# Designing a minibinder for a PTS EIIB type-2 domain

The target is a PTS EIIB type-2 domain-containing protein from Bacillaceae.

Target sequence: MKRIAIVCSSGLGTSLMLRIHLEHILKEWNIQANVMNIDKSSITSEFVELIIGAKQIVDSIEMNRDMELIGLEDIVDKQYLRSRLEHSTTIQQWLQLK

Starting binder sequence: MDVDRFRRRMLREADRIARRYRMLRSEARMLRALVAAIVETASPLETEEEVERRIRSYMAEHTREVRRASRRRARAAHQ

Co-folded model of the target and the binder:
């Protein structure tokens, strides 16, 4: 199961917008993944392949696991999000397996 | 689906929910933005029922966040 976590602060509205755009892009690319919204404090030992969220939040996440982190400078711009995903190692691997 | 008619109907529902929960102006604006984004990204293959169900799920999640934020603000009111 492909797993993506969206990490945001207590302001969930912008994270919901990110989720809408992310799910749309994944559908366009025929990638089936479980997208979940989580608080930073809820990031535990549970493994996800990709963590995405606002840069200031993502930069504070410990990088001692085999997970890709994408810190976004603009979390509501869909074209910016698409560009960042196109350069993701995780996304590129999933697209090659199709 | 008549996208413009559907969009107007769902935005009216968003406005009704925003009033019901006494959302701040910024929170209501975000709710409308979420609805618009879902309509704009809906697949032509999806039915109105499917899209509406997704919209209502997002509206419910936003409403829960609004309520949590309101409770946090109330707790901090005397600090």
């Amino acid at each position: 199961m492909k797993r993506i976590a969206i990490v945001c602060s207590s302001g969930l509205g912008t994270s919901l917008m990110l989720r809408i755009h992310l799910e749309h892009i994944l559908k366009e690319w025929n990638i089936q993944a479980n997208v979940m919204n989580i608080d930073k404090s809820s990031i535990t030992s549970e493994f996800v392949e990709l963590i995405i969220g606002a840069k200031q939040i993502v930069d504070s996440i410990e990088m001692n696991r085999d997970m890709e982190l994408i810190g976004l400078e603009d979390i509501v711009d869909k074209q910016y999000l698409r560009s960042r995903l196109e350069h993701s190692t995780t996304i590129q691997q999933w697209l090659q397996l199709k | 689906m008549d996208v413009d008619r559907f969009r107007r109907r769902m935005l009216r529902e968003a406005d009704r929910i925003a009033r019901r929960y006494r959302m701040l102006r910024s929170e209501a604006r975000m709710l409308r933005a979420l609805v618009a984004a879902i309509v704009e990204t809906a697949s032509p293959l999806e039915t109105e029922e499917e899209v509406e169900r997704r919209i209502r799920s997002y509206m419910a999640e936003h409403t829960r966040e609004v309520r949590r934020a309101s409770r946090r603000r109330a707790r901090a009111a005397h600090q």

All structures and outcomes here are computed rather than measured, and real binding may differ.

## The binder's second and third helices

Problem: A mutant changes alanine 33 to methionine, threonine 41 to leucine, histidine 62 to tyrosine and glutamate 65 to phenylalanine. On the target, Ala33 grazes Met17, Thr41 meets His24, His62 skims Gly13 and Leu16, and Glu65 rests against Gly11 and Leu12. If built, would it outbind the starting design, our first reference?

Solution: Most likely yes, by prediction, and it becomes the reference. Leu41 reaches the target's Lys78 and makes a backbone hydrogen bond with His24. Tyr62 settles against the target's Gly13 and Leu16, and Phe65 against Leu12. Greater nonpolar coverage probably helps, though the mutations cannot be credited separately.

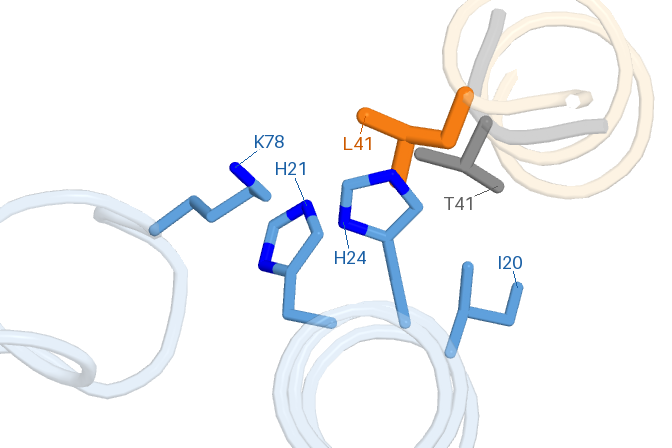
Threonine 41 to leucine beside target Ile20, His21, His24 and Lys78, with the old side chain gray, the new orange and the target's residues blue. Each close-up shows one of several predicted models, with close polar atoms joined by dashes; the description keeps to bonds found in a majority of the models.

Problem: The binder's Ala76, in helix 3, has no lasting target contact. Is binding enhanced by changing alanine 76 to arginine?

Solution: No, predicted binding is essentially unaltered, and the reference stays. Arginine finds no steady partner either, presumably being too far away.

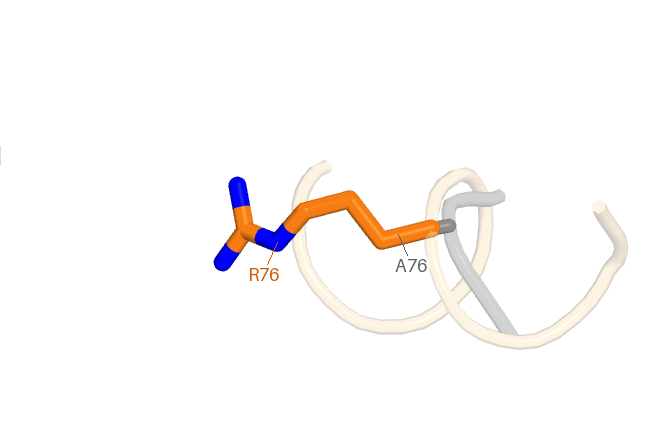
Alanine 76 to arginine, with the old binder overlaid on the new pose and no target residue near enough to draw.

Problem: On the target, the binder's Met30 touches Gly13, Met33 grazes Met17, and Glu46 forms a salt bridge with Lys27. Tyr58 lies against the target's Leu16, Arg19 and Ile20 and hydrogen-bonds to Glu23. Does affinity improve on changing methionine 30 to phenylalanine, methionine 33 to asparagine, glutamate 46 to tryptophan and tyrosine 58 to arginine?

Solution: No, predicted affinity drops sharply, and the mutant cannot be placed reliably on the target. Removing both the salt-bridging acid and the tyrosine is a plausible cause.

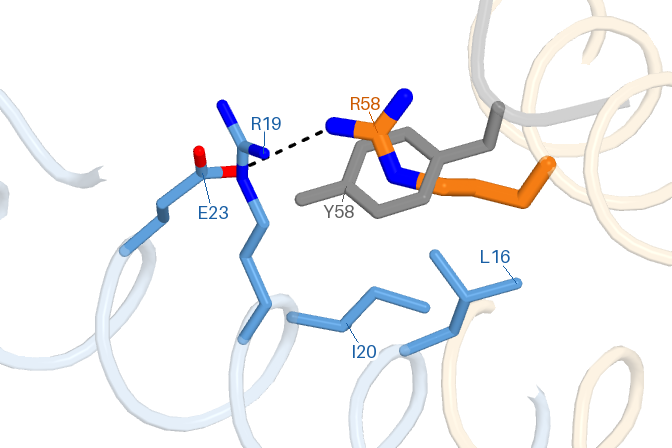
Tyrosine 58 to arginine, with target Leu16, Arg19, Ile20 and Glu23.

## Around the target's Leu16 and Met17

Problem: On the target, the binder's Ala37 meets Met17, Leu41 meets His24 and Lys78, Tyr62 covers Gly13 and Leu16, and Phe65 covers Leu12. Does changing alanine 37 to methionine, leucine 41 to methionine, tyrosine 62 to phenylalanine and phenylalanine 65 to leucine tighten the hold?

Solution: Seemingly not; the modelled grip loosens. Both methionines add the target's Ile20 and His21, Phe62 adds Leu12, and Leu65 shifts to Leu16. These broader contacts do not explain the loss.

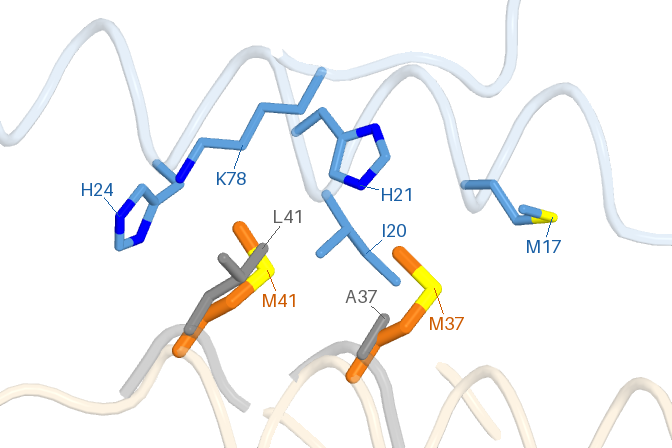
Leucine 41 to methionine and alanine 37 to methionine, with target Met17, Ile20, His21, His24 and Lys78.

Problem: The binder's Ala37 touches the target's Met17. Would changing only alanine 37 to leucine beat the reference?

Solution: Probably not; they are predicted to be even, so alanine stays. Leu37 also reaches the target's Ile20 and His21, but the binder's Leu41 loses the target's Lys78, perhaps offsetting the gain.

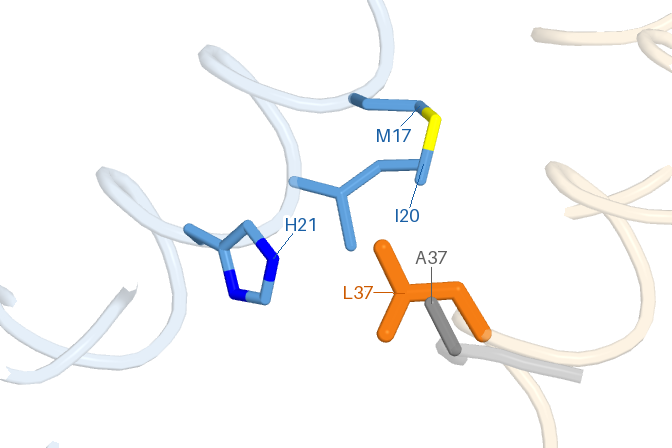
Alanine 37 to leucine, with target Met17, Ile20 and His21.

Problem: In helix 3, Glu61 forms a salt bridge with the target's Arg19, and Phe65 rests on its Leu12. Is binding enhanced by changing glutamate 61 to methionine and phenylalanine 65 to methionine?

Solution: Yes, predicted binding is enhanced, and this mutant becomes the reference. Met61 lies along the target's Leu16 and Arg19, while Met65 spans Leu12 and Leu16. Together, these flexible nonpolar chains may bury enough leucine surface to outweigh the lost salt bridge.

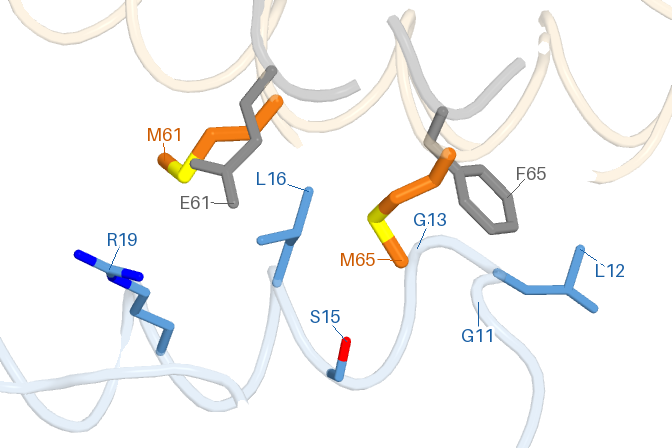
Phenylalanine 65 to methionine and glutamate 61 to methionine, with target Leu12, Leu16 and Arg19.

Problem: The binder's Tyr62 covers the target's Gly13 and Leu16. Does changing tyrosine 62 to threonine improve affinity?

Solution: No, computed affinity drops. Thr62 only brushes the target's Leu16. Glycine has no side chain, so its backbone offers a surface that a broad ring probably covers better than short threonine can.

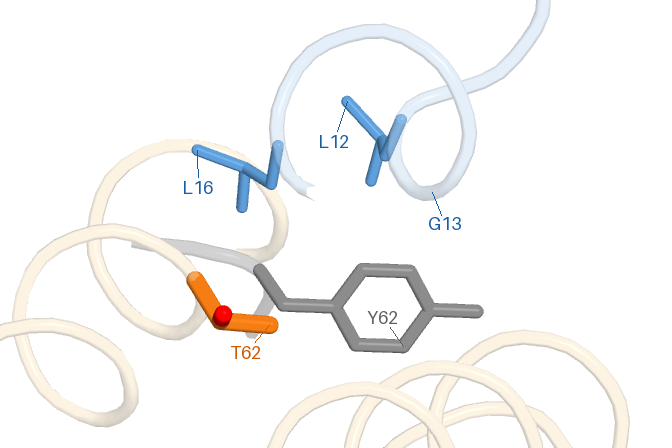
Tyrosine 62 to threonine, with target Leu12, Gly13 and Leu16.

Problem: The binder's Tyr58 lies against the target's Leu16, Arg19 and Ile20 and hydrogen-bonds to Glu23. Does changing tyrosine 58 to tryptophan give a tighter hold?

Solution: Seemingly not; the predicted grip is far looser. Trp58 keeps the packing partners but loses the bond to the target's Glu23. Tyrosine's hydroxyl therefore looks important, although tryptophan's bulk may also hurt.

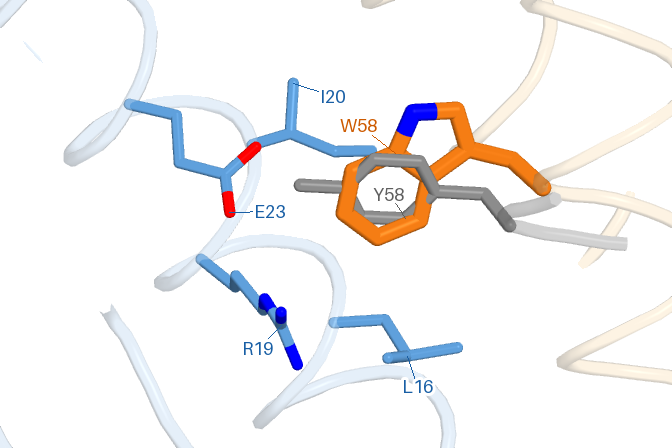
Tyrosine 58 to tryptophan, with target Leu16, Arg19, Ile20 and Glu23.

Problem: Leu34, in helix 2, nestles against the target's Leu16, Met17 and Ile20. Would changing leucine 34 to isoleucine beat the reference?

Solution: Probably not; it is expected to fall short. Ile34 has the same partners, so contacts give no explanation. Branching next to the backbone may suit the helix or this patch less well.

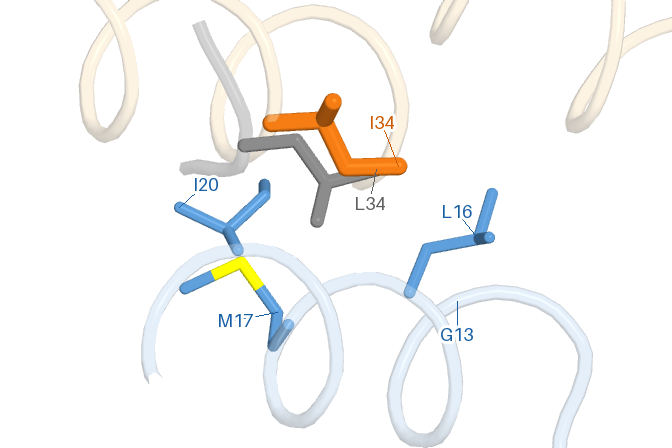
Leucine 34 to isoleucine, with target Gly13, Leu16, Met17 and Ile20.

## From the target's Leu12 to Lys27

Problem: On the target, the binder's Leu34 meets Leu16, Met17 and Ile20, Leu41 meets His24 and Lys78, Glu46 pairs with Lys27, and Met61 touches Leu16 and Arg19. Is binding enhanced by changing leucine 34 to methionine, leucine 41 to phenylalanine, glutamate 46 to lysine and methionine 61 to proline?

Solution: No, predicted binding is greatly diminished, and no trustworthy arrangement emerges. Lys46 could repel the target's Lys27, and proline could disrupt helix 3, but neither is tested alone.

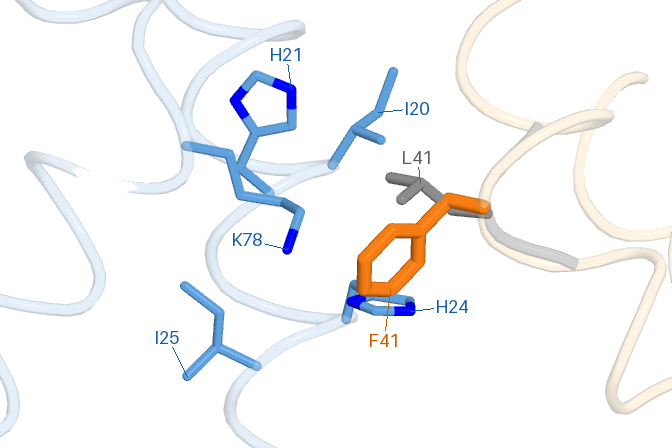
Leucine 41 to phenylalanine, overlaid on the earlier design's pose, with target Ile20, His21, His24, Ile25 and Lys78.

Problem: The binder's Tyr62 still covers the target's Gly13 and Leu16. Does changing tyrosine 62 to glutamate improve affinity?

Solution: No, predicted affinity drops. Glu62 keeps only the target's Leu16, which the binder's Tyr58 stops touching. Like threonine, glutamate seems a poor substitute for a ring on this uncharged surface.

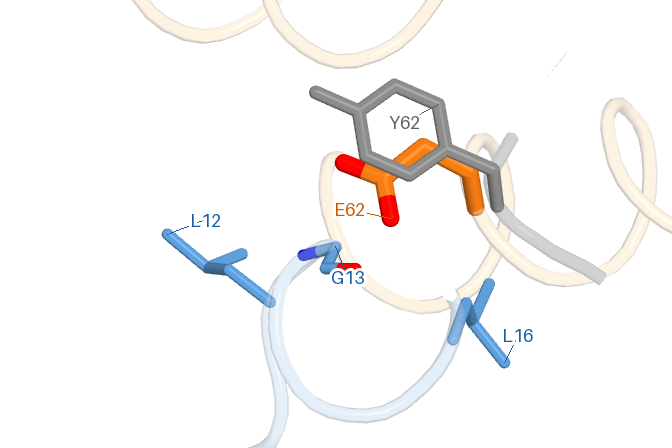
Tyrosine 62 to glutamate, with target Leu12, Gly13 and Leu16.

Problem: Glu46, in a binder loop, forms a salt bridge with the target's Lys27. Does changing glutamate 46 to leucine tighten the hold?

Solution: Seemingly not; the modelled grip loosens greatly. Leu46 merely grazes the lysine and cannot pair with its charge. As the only mutation, it makes a strong case for that salt bridge.

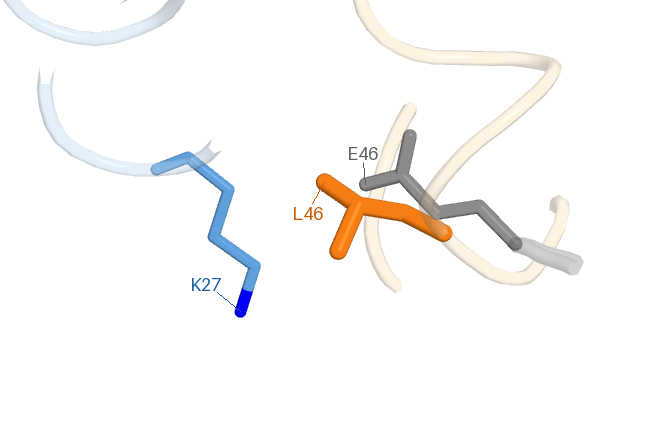
Glutamate 46 to leucine, with target Lys27.

Problem: On the target, the binder's Ile38 touches Ile20, Leu41 meets His24 and Lys78, Glu46 pairs with Lys27, and Tyr58 hydrogen-bonds to Glu23. Would changing isoleucine 38 to glutamate, leucine 41 to tyrosine, glutamate 46 to aspartate and tyrosine 58 to phenylalanine beat the reference?

Solution: Probably not; it is predicted to fall far short. Asp46 keeps the salt bridge, and Tyr41 adds a hydrogen bond to the target's His21. However, Phe58 cannot bond to the target's Glu23, and Glu38 puts charge against nonpolar Ile20. Either could be costly.

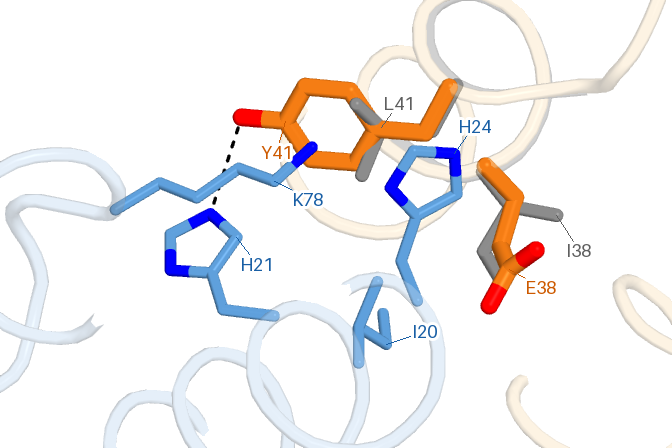
Leucine 41 to tyrosine and isoleucine 38 to glutamate, with target Ile20, His21, His24 and Lys78.

Problem: The binder's Tyr58 spans the target's Leu16, Arg19, Ile20 and Glu23, while Met65 covers its Leu12 and Leu16. Is binding enhanced by changing tyrosine 58 to aspartate and methionine 65 to tyrosine?

Solution: No, computed binding is much diminished, and the binder's placement becomes uncertain. Aspartate is the likelier culprit, replacing a ring with negative charge near the target's Glu23.

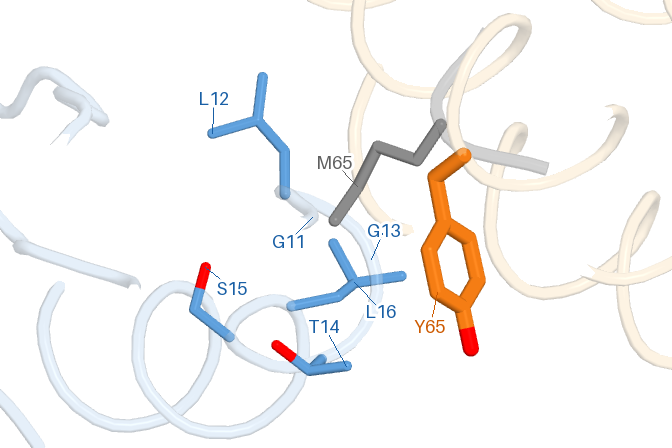
Methionine 65 to tyrosine, with target Leu12, Gly13 and Leu16.

## Around the target's Ile20 and His24

Problem: The binder's Leu41 meets the target's His24 and Lys78, and Tyr58 links its Leu16 patch to Glu23. Does changing leucine 41 to valine and tyrosine 58 to aspartate improve affinity?

Solution: No, predicted affinity plunges. Val41 touches only the target's His24, and Asp58 just skims Leu16 and Ile20. The binder's Leu34 loses the target's Ile20, and Glu46 loses its salt bridge, suggesting that the shorter side chains unsettle the wider interface.

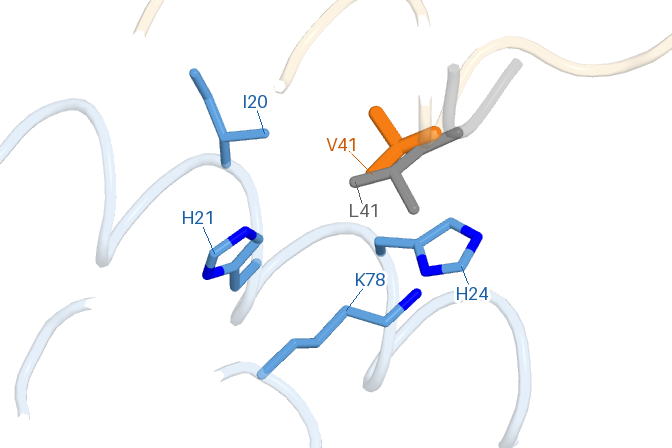
Leucine 41 to valine, with target Ile20, His21, His24 and Lys78.

Problem: The binder's Ala37 touches the target's Met17, and Ile38 touches its Ile20. Does changing alanine 37 to tyrosine and isoleucine 38 to threonine tighten the hold?

Solution: Seemingly not; the predicted grip is much weaker. Tyr37 reaches the target's Ile20 and hydrogen-bonds to His21, but Thr38 hardly meets Ile20. Lost nonpolar packing, crowding by tyrosine, or both may be responsible.

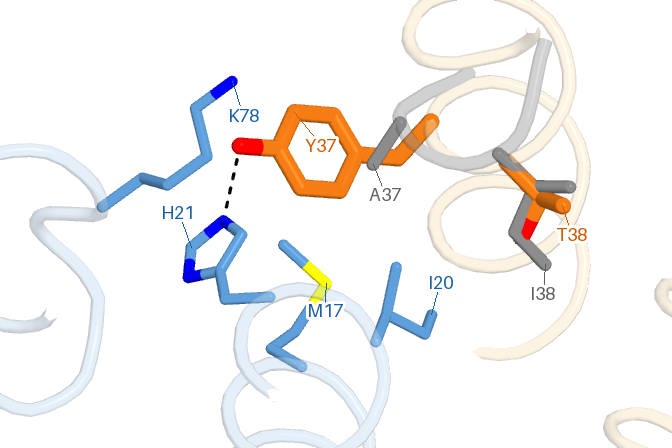
Alanine 37 to tyrosine and isoleucine 38 to threonine, with target Met17, Ile20, His21 and Lys78.

Problem: Ala42, in helix 2, makes no persistent target contact. Would changing alanine 42 to phenylalanine beat the reference?

Solution: Most likely yes, by prediction, and it becomes the reference. Phe42 rests against the target's Glu23 and His24, apparently filling unused space. The binder's Leu45 and Glu46 now press against the target's Lys27, and binder Arg54 gains a salt bridge with target Glu23.

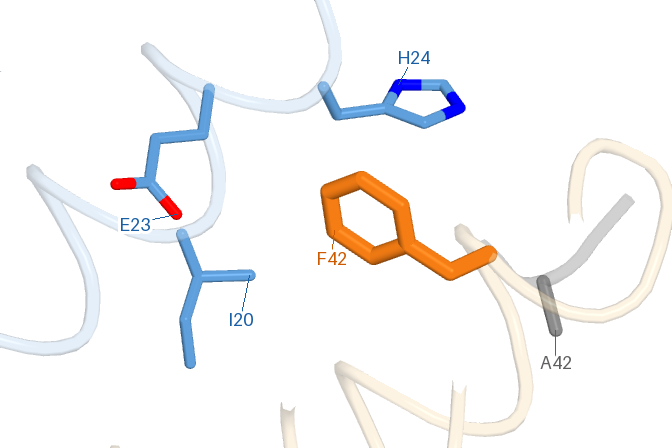
Alanine 42 to phenylalanine, with target Ile20, Glu23 and His24.

Problem: The binder's Leu41 meets the target's His24 and Lys78, and Leu45, in the loop, rests on its Lys27. Does changing leucine 41 to arginine and leucine 45 to arginine enhance binding?

Solution: No, predicted binding is greatly diminished. Arg41 hydrogen-bonds to the target's His21 but sits near positive Lys78. Arg45 finds no stable partner, and the binder's Phe42 loses its contacts. Charge repulsion and lost packing probably both contribute.

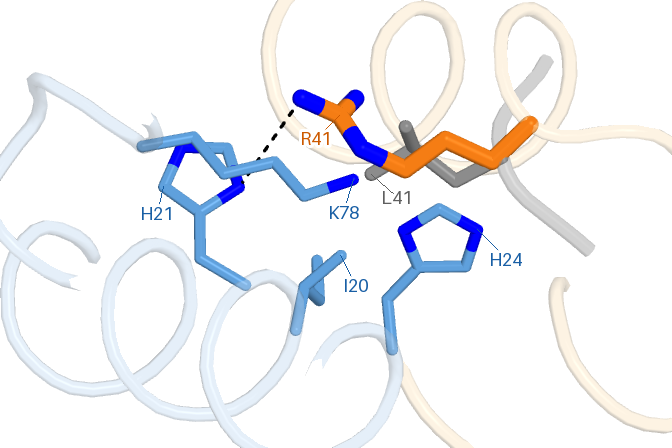
Leucine 41 to arginine, with target Ile20, His21, His24 and Lys78.

## The whole interface

The best design is the reference carrying Phe42, together with the earlier Met33, Leu41, Met61, Tyr62 and Met65. It is predicted to bind far better than the starting design, with a confidently modelled interface.

Final sequence: MDVDRFRRRMLREADRIARRYRMLRSEARMLRMLVAAIVELFSPLETEEEVERRIRSYMAMYTRMVRRASRRRARAAHQ

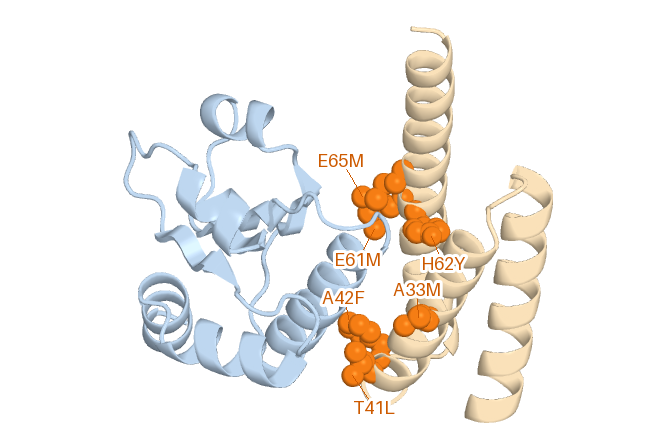
The final complex, with the target pale blue, the binder pale orange and side chains differing from the start as orange spheres.

The predictions favor nonpolar cover for the target's Leu12, Leu16, Met17 and Ile20, supplied by the binder's Leu34, Ile38, Met61 and Met65, with Tyr62's ring over the target's Gly13. Near the target's His24, they favor leucine at binder position 41 and phenylalanine at 42. The best-supported polar links join binder Tyr58 to target Glu23 and binder Glu46 to target Lys27.

They disfavor replacing Tyr58, removing the negative charge at 46, putting threonine or glutamate at 62 or isoleucine at 34, and adding positive charges near the target's lysines. Polar residues at 38 also look unfavorable, though they appear only alongside other mutations. Extra contact is not sufficient in itself: no mutant that newly reaches the target's His21 is predicted to bind better.